# Fitting a nanobody to the strand and helix of a UPF0235 protein

A tryptophan sits on a strand near the N-terminus of SCH01S_09_00140, a UPF0235 protein from Sphingomonas. Its broad ring and a neighbouring helix bearing charged side chains formed the site for the nanobody followed here.

Target sequence: MTTLWSHTPDGLLLTVCVTPKASRTAITGTTPLPDGRTALTVRLAAPPVDGAPNTELTTFLAKALGVPKSAITLASGQTARVKTLRIEGPAEAVAGRLCGALER

Starting nanobody: QVQLQESGGGLVQAGGSLRLSCAASGSISSIRVGGWYRQAPGKQREFVAISAGRYSSYAGSVKGRFTISRDNAKNTVYLQMNSLEPEDTAVYYCNVYYNDRSYWGQGTQVTVSA

All structures and effects below are a structural model's predictions, plausible but never checked by experiment. Residues are numbered sequentially along each chain, without an antibody numbering scheme.

At the start, the nanobody's CDR2 loop gathered around the target's Trp5, while CDR1 and CDR3 met the helix carrying the target's Glu92, Arg97 and Glu103. A script chose the mutations, all in the binder, and applied each set to the running best.

## CDR2 and the target's N-terminus

The first design combined p.Ser56Ala with p.Asp100Val and was predicted to leave binding about the same. The binder's Ser56 had only grazed the target's N-terminus, whereas alanine rested against Met1 there and formed a backbone-to-backbone hydrogen bond with Thr2. The binder's Ala52 also reached the target's Trp5. In CDR3, however, valine gave up the aspartate's salt bridge to the target's Arg97. Gains and losses may have cancelled, and the starting nanobody remained the running best.

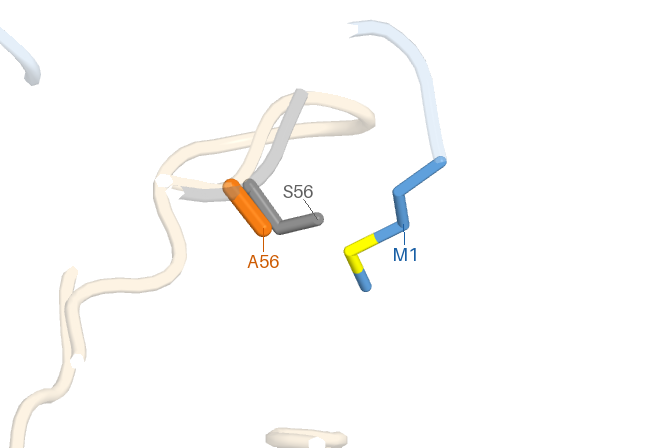
The p.Ser56Ala mutation beside the target's Met1, with the old side chain in gray, the new one in orange and the target in blue. Each close-up shows one of several predicted models, with close polar atoms joined by dashes; the text goes by what most predictions agree on, which may be fewer bonds.

Pairing p.Tyr55Leu with p.Tyr58Trp made no appreciable difference to predicted binding, and neither was kept. The binder's Tyr55 had lain against the target's Thr2, Leu4, Trp5 and Leu102, of which the smaller leucine retained only Trp5. Tryptophan at position 58 touched the target's Met1, as tyrosine had. The wider reach of the ring at position 55 may therefore have been worth little.

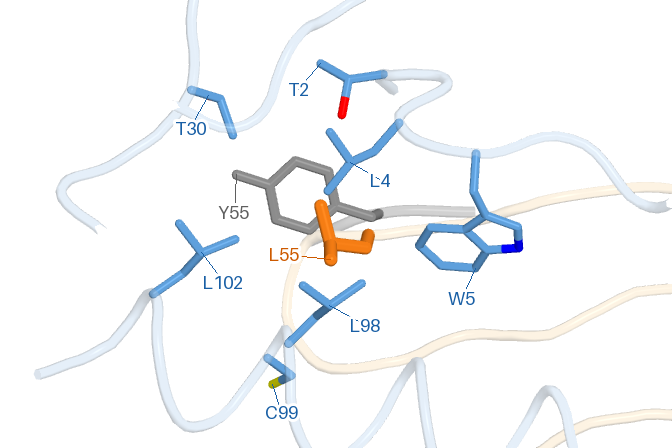
The p.Tyr55Leu mutation among target residues including Thr2, Leu4, Trp5 and Leu102.

Together, p.Ala52His and p.Ser56Leu were predicted to impair binding severely and were discarded. The binder's Ala52 had nestled against Ala95 and Cys99 on the target helix, while its Ser56 had little contact. The variant could not be placed reliably, so its contacts are unknown. Histidine may have been too large for a space that suited a methyl group, though the leucine could also have contributed.

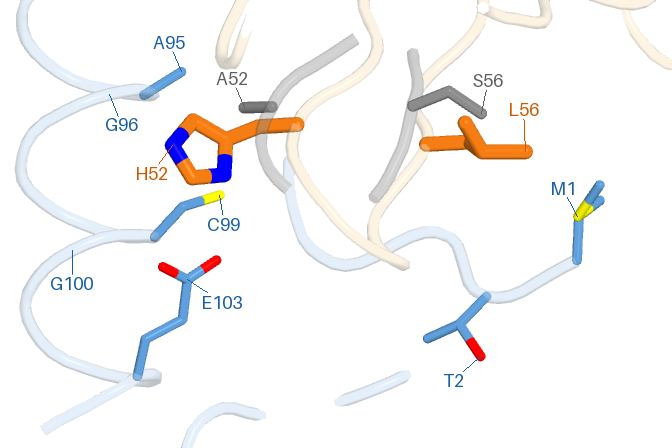
The p.Ala52His and p.Ser56Leu mutations with target residues including Met1, Thr2, Ala95 and Cys99.

## Around the target's Trp5

A design carrying p.Ile50Leu and p.Tyr55Asn was predicted to improve binding and became the running best. Leucine kept isoleucine's contacts with the target's Trp5 and Glu92 and added Ala91. Asparagine stayed against the target's Trp5 and hydrogen bonded to the backbone of Leu4 and Trp5. Nearby, the binder's Ala52 gained contact with that tryptophan, and its Ser57 now touched the target's Ser6 and bonded to the backbone of His7.

A short amide is well suited to pairing with exposed backbone, and leucine branches farther from the main chain than isoleucine does. Either change could have helped CDR2 settle against the strand.

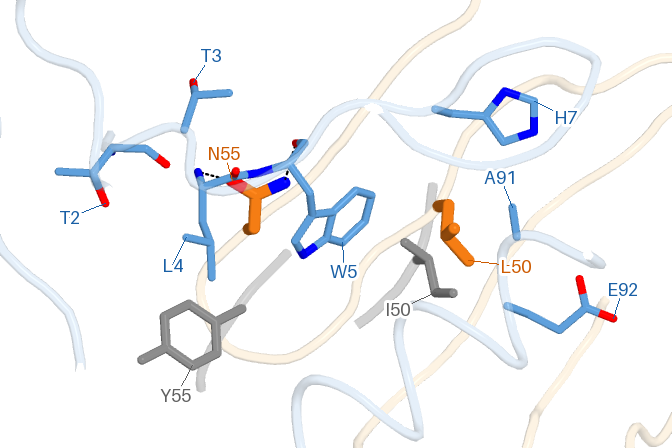
The p.Tyr55Asn and p.Ile50Leu mutations with target residues including Leu4, Trp5, Ala91 and Glu92.

Lysines at the same positions, p.Leu50Lys and p.Asn55Lys, were predicted to diminish binding sharply and were dropped. No dependable arrangement of the complex emerged. The binder's Leu50 had offered a nonpolar surface to the target's Trp5 and Ala91, where burying a charge would probably be costly. A long, flexible lysine also seems a poor substitute for the backbone-bonding amide at position 55.

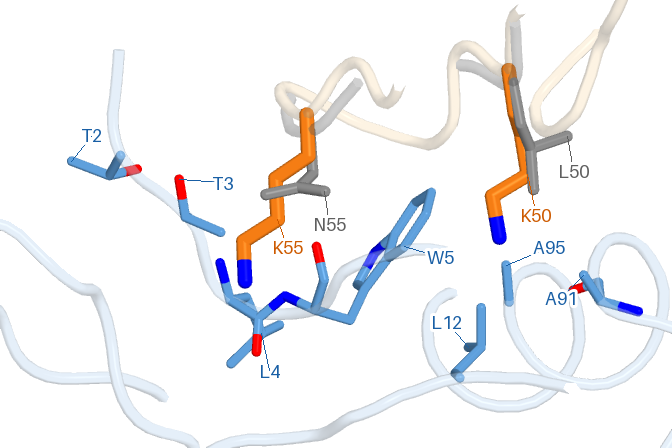
The p.Leu50Lys and p.Asn55Lys mutations overlaid on the earlier design's pose, near the target's Leu4, Trp5, Leu12 and Ala91.

## The helix and the strand beside it

In CDR3, p.Asn95Arg with p.Tyr97Trp was predicted to impair binding greatly, so the running best stood. The binder's Asn95 had leaned on the target's Glu92, and its Tyr97 had covered Glu92, Ala93 and Gly96 along the target helix. Both replacements were bulkier and may have crowded this surface, despite arginine's potential to pair with glutamate. The modelled complex was too uncertain to confirm this.

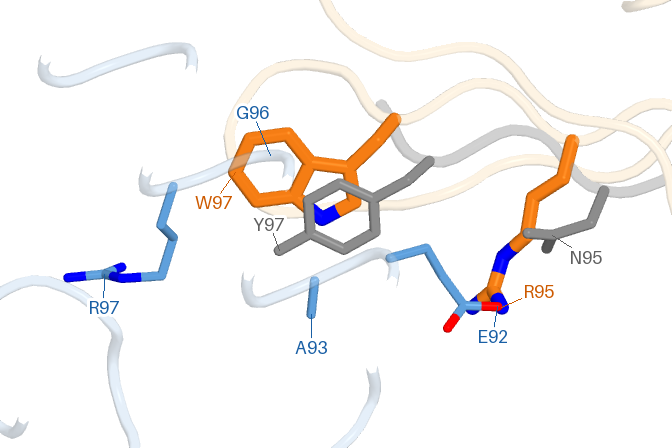
The p.Tyr97Trp and p.Asn95Arg mutations facing the target's Glu92, Ala93, Gly96 and Arg97.

The next design joined p.Leu50Ile to p.Ser57Tyr, was predicted to diminish binding steeply, and was set aside. It had no trustworthy position on the target. Isoleucine had been accommodated in the starting nanobody, which casts suspicion on the tyrosine. The binder's small Ser57 had fitted along the target's Trp5, Ser6 and His7 while bonding to the backbone, an arrangement that a large ring probably could not reproduce.

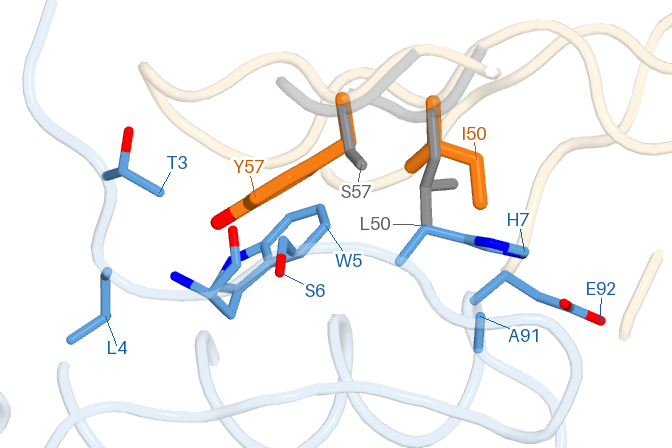
The p.Ser57Tyr and p.Leu50Ile mutations superimposed on the earlier design's pose, with the target's Trp5, Ser6, His7 and Glu92.

Combining p.Leu50Tyr and p.Tyr97Leu was predicted to impair binding heavily, and neither went forward. With no reliable structure for the variant, only the old contacts offer clues. Tyrosine may have overfilled the space that the binder's Leu50 occupied between the target's Trp5 and Ala91, while leucine at position 97 lacked the flat face that had lain along the helix.

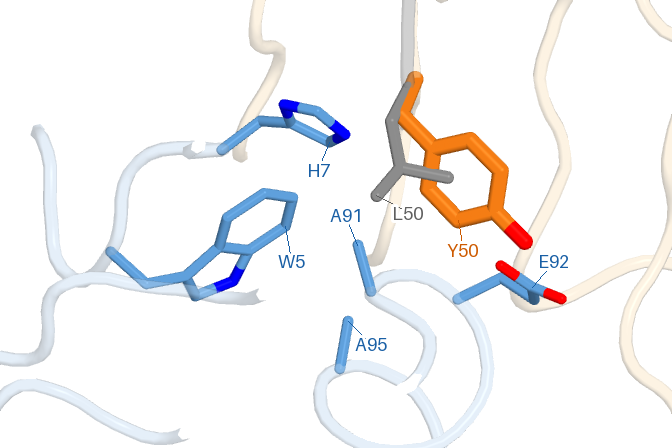
The p.Leu50Tyr mutation set onto the earlier design's pose, amid the target's Trp5, His7, Ala91, Glu92 and Ala95.

Another pair at those positions, p.Leu50Ser and p.Tyr97Phe, was predicted to diminish binding drastically and was also rejected. How this variant would sit remained unresolved. Serine was probably too small and polar to span strand and helix as the binder's Leu50 had. Phenylalanine removed only a hydroxyl from the binder's Tyr97, but it was never tried alone and cannot be assumed harmless.

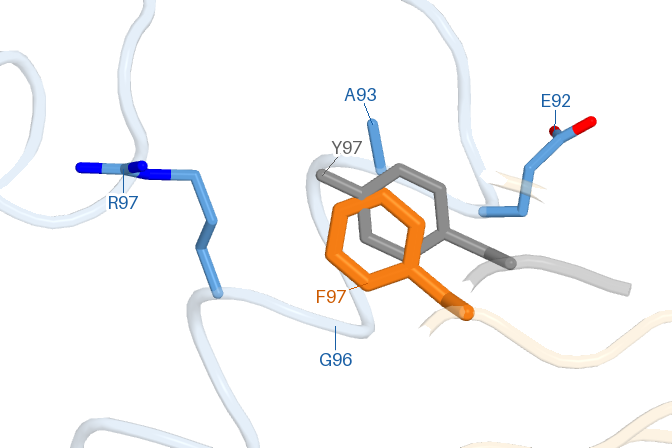
The p.Tyr97Phe mutation beside the target's Glu92, Ala93, Gly96 and Arg97.

Introducing p.Leu50Lys alongside p.Asn95Tyr was predicted to impair binding severely, leaving the running best unchanged. Both original side chains had touched the target's Glu92, and the variant found no convincing fit. Any attraction between lysine and that glutamate may have been outweighed by lost nonpolar packing, or by the bulk of tyrosine at position 95.

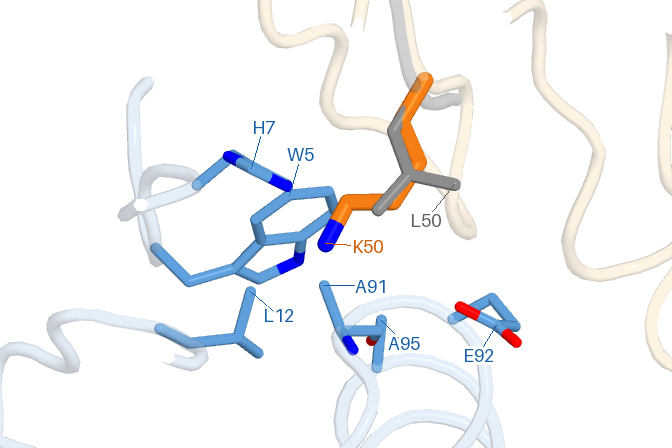
The p.Leu50Lys mutation overlaid on the earlier design's pose, with target residues including Trp5, Leu12, Ala91 and Glu92.

## Near the target's His7 and Glu103

The mutations p.Arg32Asn and p.Ser57Asp were predicted to boost binding, and both entered the running best. In CDR1, arginine's salt bridge with the target's Glu103 became a hydrogen bond from asparagine. Aspartate preserved serine's contacts with the target's Trp5, Ser6 and His7, including the bond to the His7 backbone. These contacts do not explain the gain or reveal which mutation supplied it.

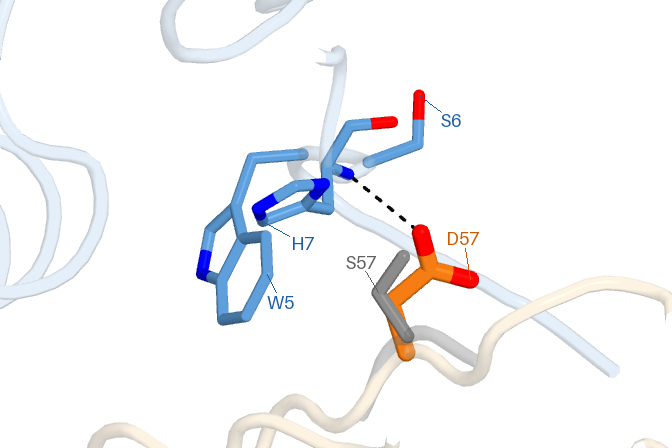
The p.Ser57Asp mutation alongside the target's Trp5, Ser6 and His7.

Next, p.Gly53Tyr and p.Asp57Asn were predicted to diminish binding and were not retained. The binder's Gly53 had merely brushed the target's Cys99, whereas tyrosine reached Leu4, Thr30, Cys99 and Leu102. Contact with the target's Ala95 passed from the binder's Ala52 to its Val33, and asparagine kept the aspartate's contacts. The added packing was evidently not enough, perhaps because glycine's backbone freedom or aspartate's charge mattered more.

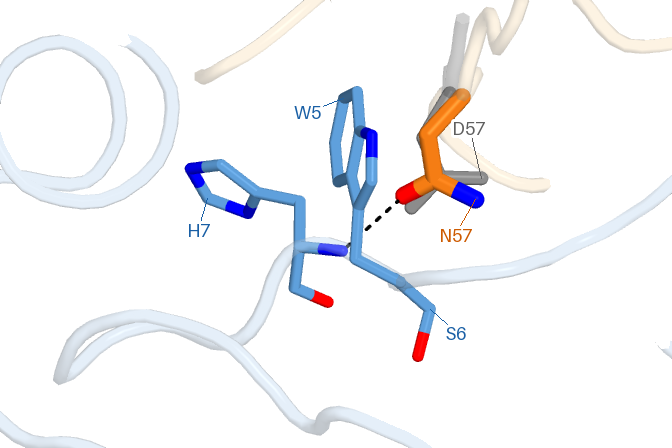
The p.Asp57Asn mutation next to the target's Trp5, Ser6 and His7.

## CDR3 and the target's Glu92

A design with p.Tyr98Asp and p.Ser102Ile was predicted to improve binding and took over as the running best. Binder position 98 had no lasting contact with the target before or after. At position 102, serine's hydrogen bond to the target's Glu92 gave way to packing by isoleucine. The glutamate gained hydrogen bonds from the binder's Asn95 and framework Tyr37, which also pressed against it.

Glutamate has a nonpolar stem as well as a charged tip, so isoleucine may have sheltered it while polar neighbours satisfied the carboxylate. An indirect contribution from the binder's Asp98 remains possible.

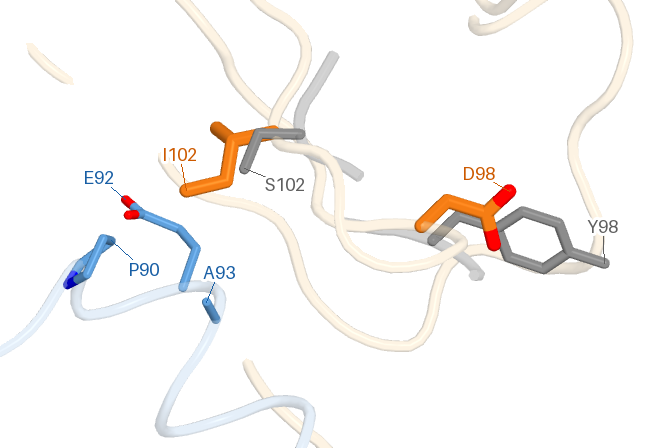
The p.Ser102Ile and p.Tyr98Asp mutations with the target's Pro90, Glu92 and Ala93.

## Along the strand's backbone

Making p.Asn55Val and p.Asp57Asn together was predicted to impair binding, and the pair was dropped. Valine still touched the target's Trp5 but lost the contacts with Thr3 and Leu4, along with the amide's backbone hydrogen bonds. The binder's new Asn57 bonded to the target backbone at Trp5 as well as His7, apparently without making up the difference.

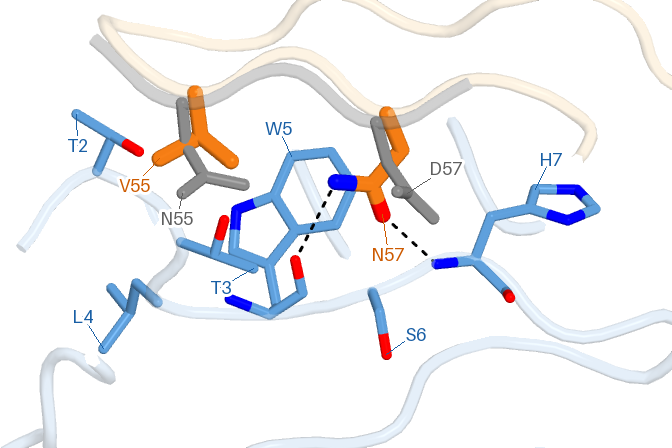
The p.Asp57Asn and p.Asn55Val mutations along the target stretch from Thr2 to His7.

The combination of p.Asp57Tyr and p.Ile102Ser was predicted to diminish binding greatly and was not adopted. The binder's Asp57 had hugged the strand and its Ile102 had flanked the target's Glu92, but the variant's placement was uncertain. Serine had served at position 102 in earlier running bests, so crowding by tyrosine at position 57 seems the likelier main cause.

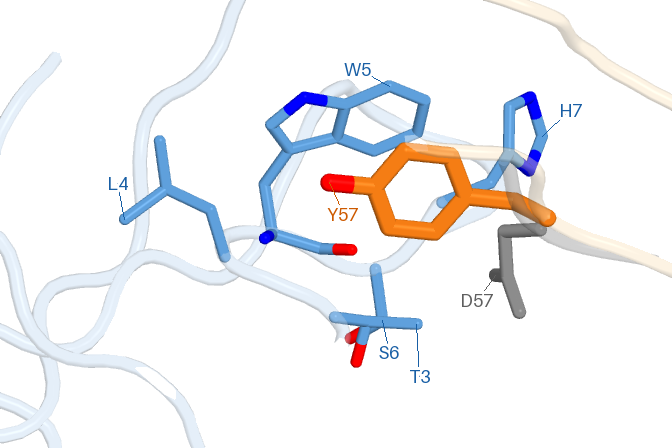
The p.Asp57Tyr mutation superimposed on the earlier design's pose, beside target residues Thr3 to His7.

Applying p.Val33Thr with p.Asn55Ala was predicted to impair binding by a wide margin, and neither was kept. Threonine retained valine's contact with the target's Glu92 and added Gly96, while the binder's Tyr97 reached the target's Arg97. Alanine touched only the target's Trp5 and could not supply asparagine's bonds to the backbone. That loss is a plausible cause, although a more polar residue at position 33 may share responsibility.

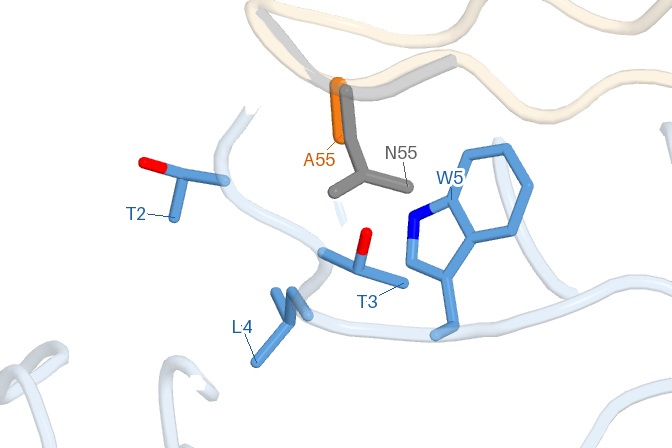
The p.Asn55Ala mutation with the target's Thr2, Thr3, Leu4 and Trp5.

## The interface as a whole

The best design overall carried p.Arg32Asn, p.Ile50Leu, p.Tyr55Asn, p.Ser57Asp, p.Tyr98Asp and p.Ser102Ile. Together they were predicted to improve binding greatly over the start, with a confidently modelled interface.

Final nanobody: QVQLQESGGGLVQAGGSLRLSCAASGSISSINVGGWYRQAPGKQREFVALSAGRNSDYAGSVKGRFTISRDNAKNTVYLQMNSLEPEDTAVYYCNVYDNDRIYWGQGTQVTVSA

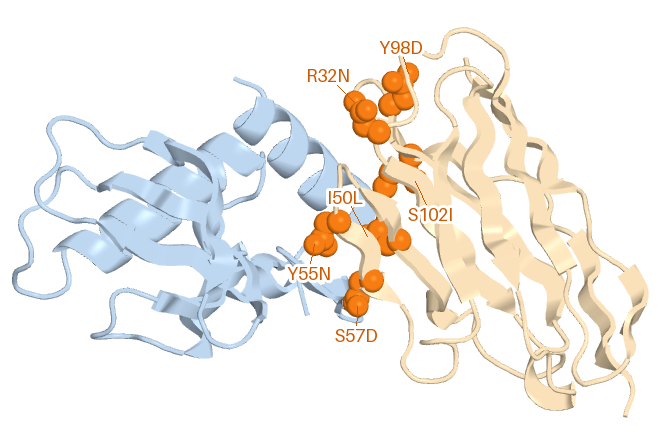
The whole final complex, with the target in pale blue, the binder in pale orange and the side chains that differ from the start as orange spheres.

Along the target's strand, the predictions favored short polar side chains that hydrogen bond to backbone, namely the binder's Asn55 and Asp57. They also favored compact nonpolar residues, the binder's Leu50 and Ala52, between the target's Trp5 and its helix. The binder's Phe47, never varied, rested against the target's His7.

On the helix, the favored design surrounded the target's Glu92, with packing from the binder's Val33, Leu50, Tyr97 and Ile102 and hydrogen bonds from its Tyr37 and Asn95. Outlying polar contacts looked more negotiable. The binder's Asp100 kept its salt bridge to the target's Arg97, though one design lost it at no net predicted cost, and the bond from the binder's Asn32 to the target's Glu103 was not among the final contacts.

Because the mutations came in pairs, the warnings about single positions are inferences. The predictions argued against charged, aromatic or very small residues at binder position 50, against giving up the amide at 55, and against bulky replacements at 52, 57 and 95. They favored a binder that fits closely around the tryptophan, bonds to the backbone beside it and encloses the glutamate.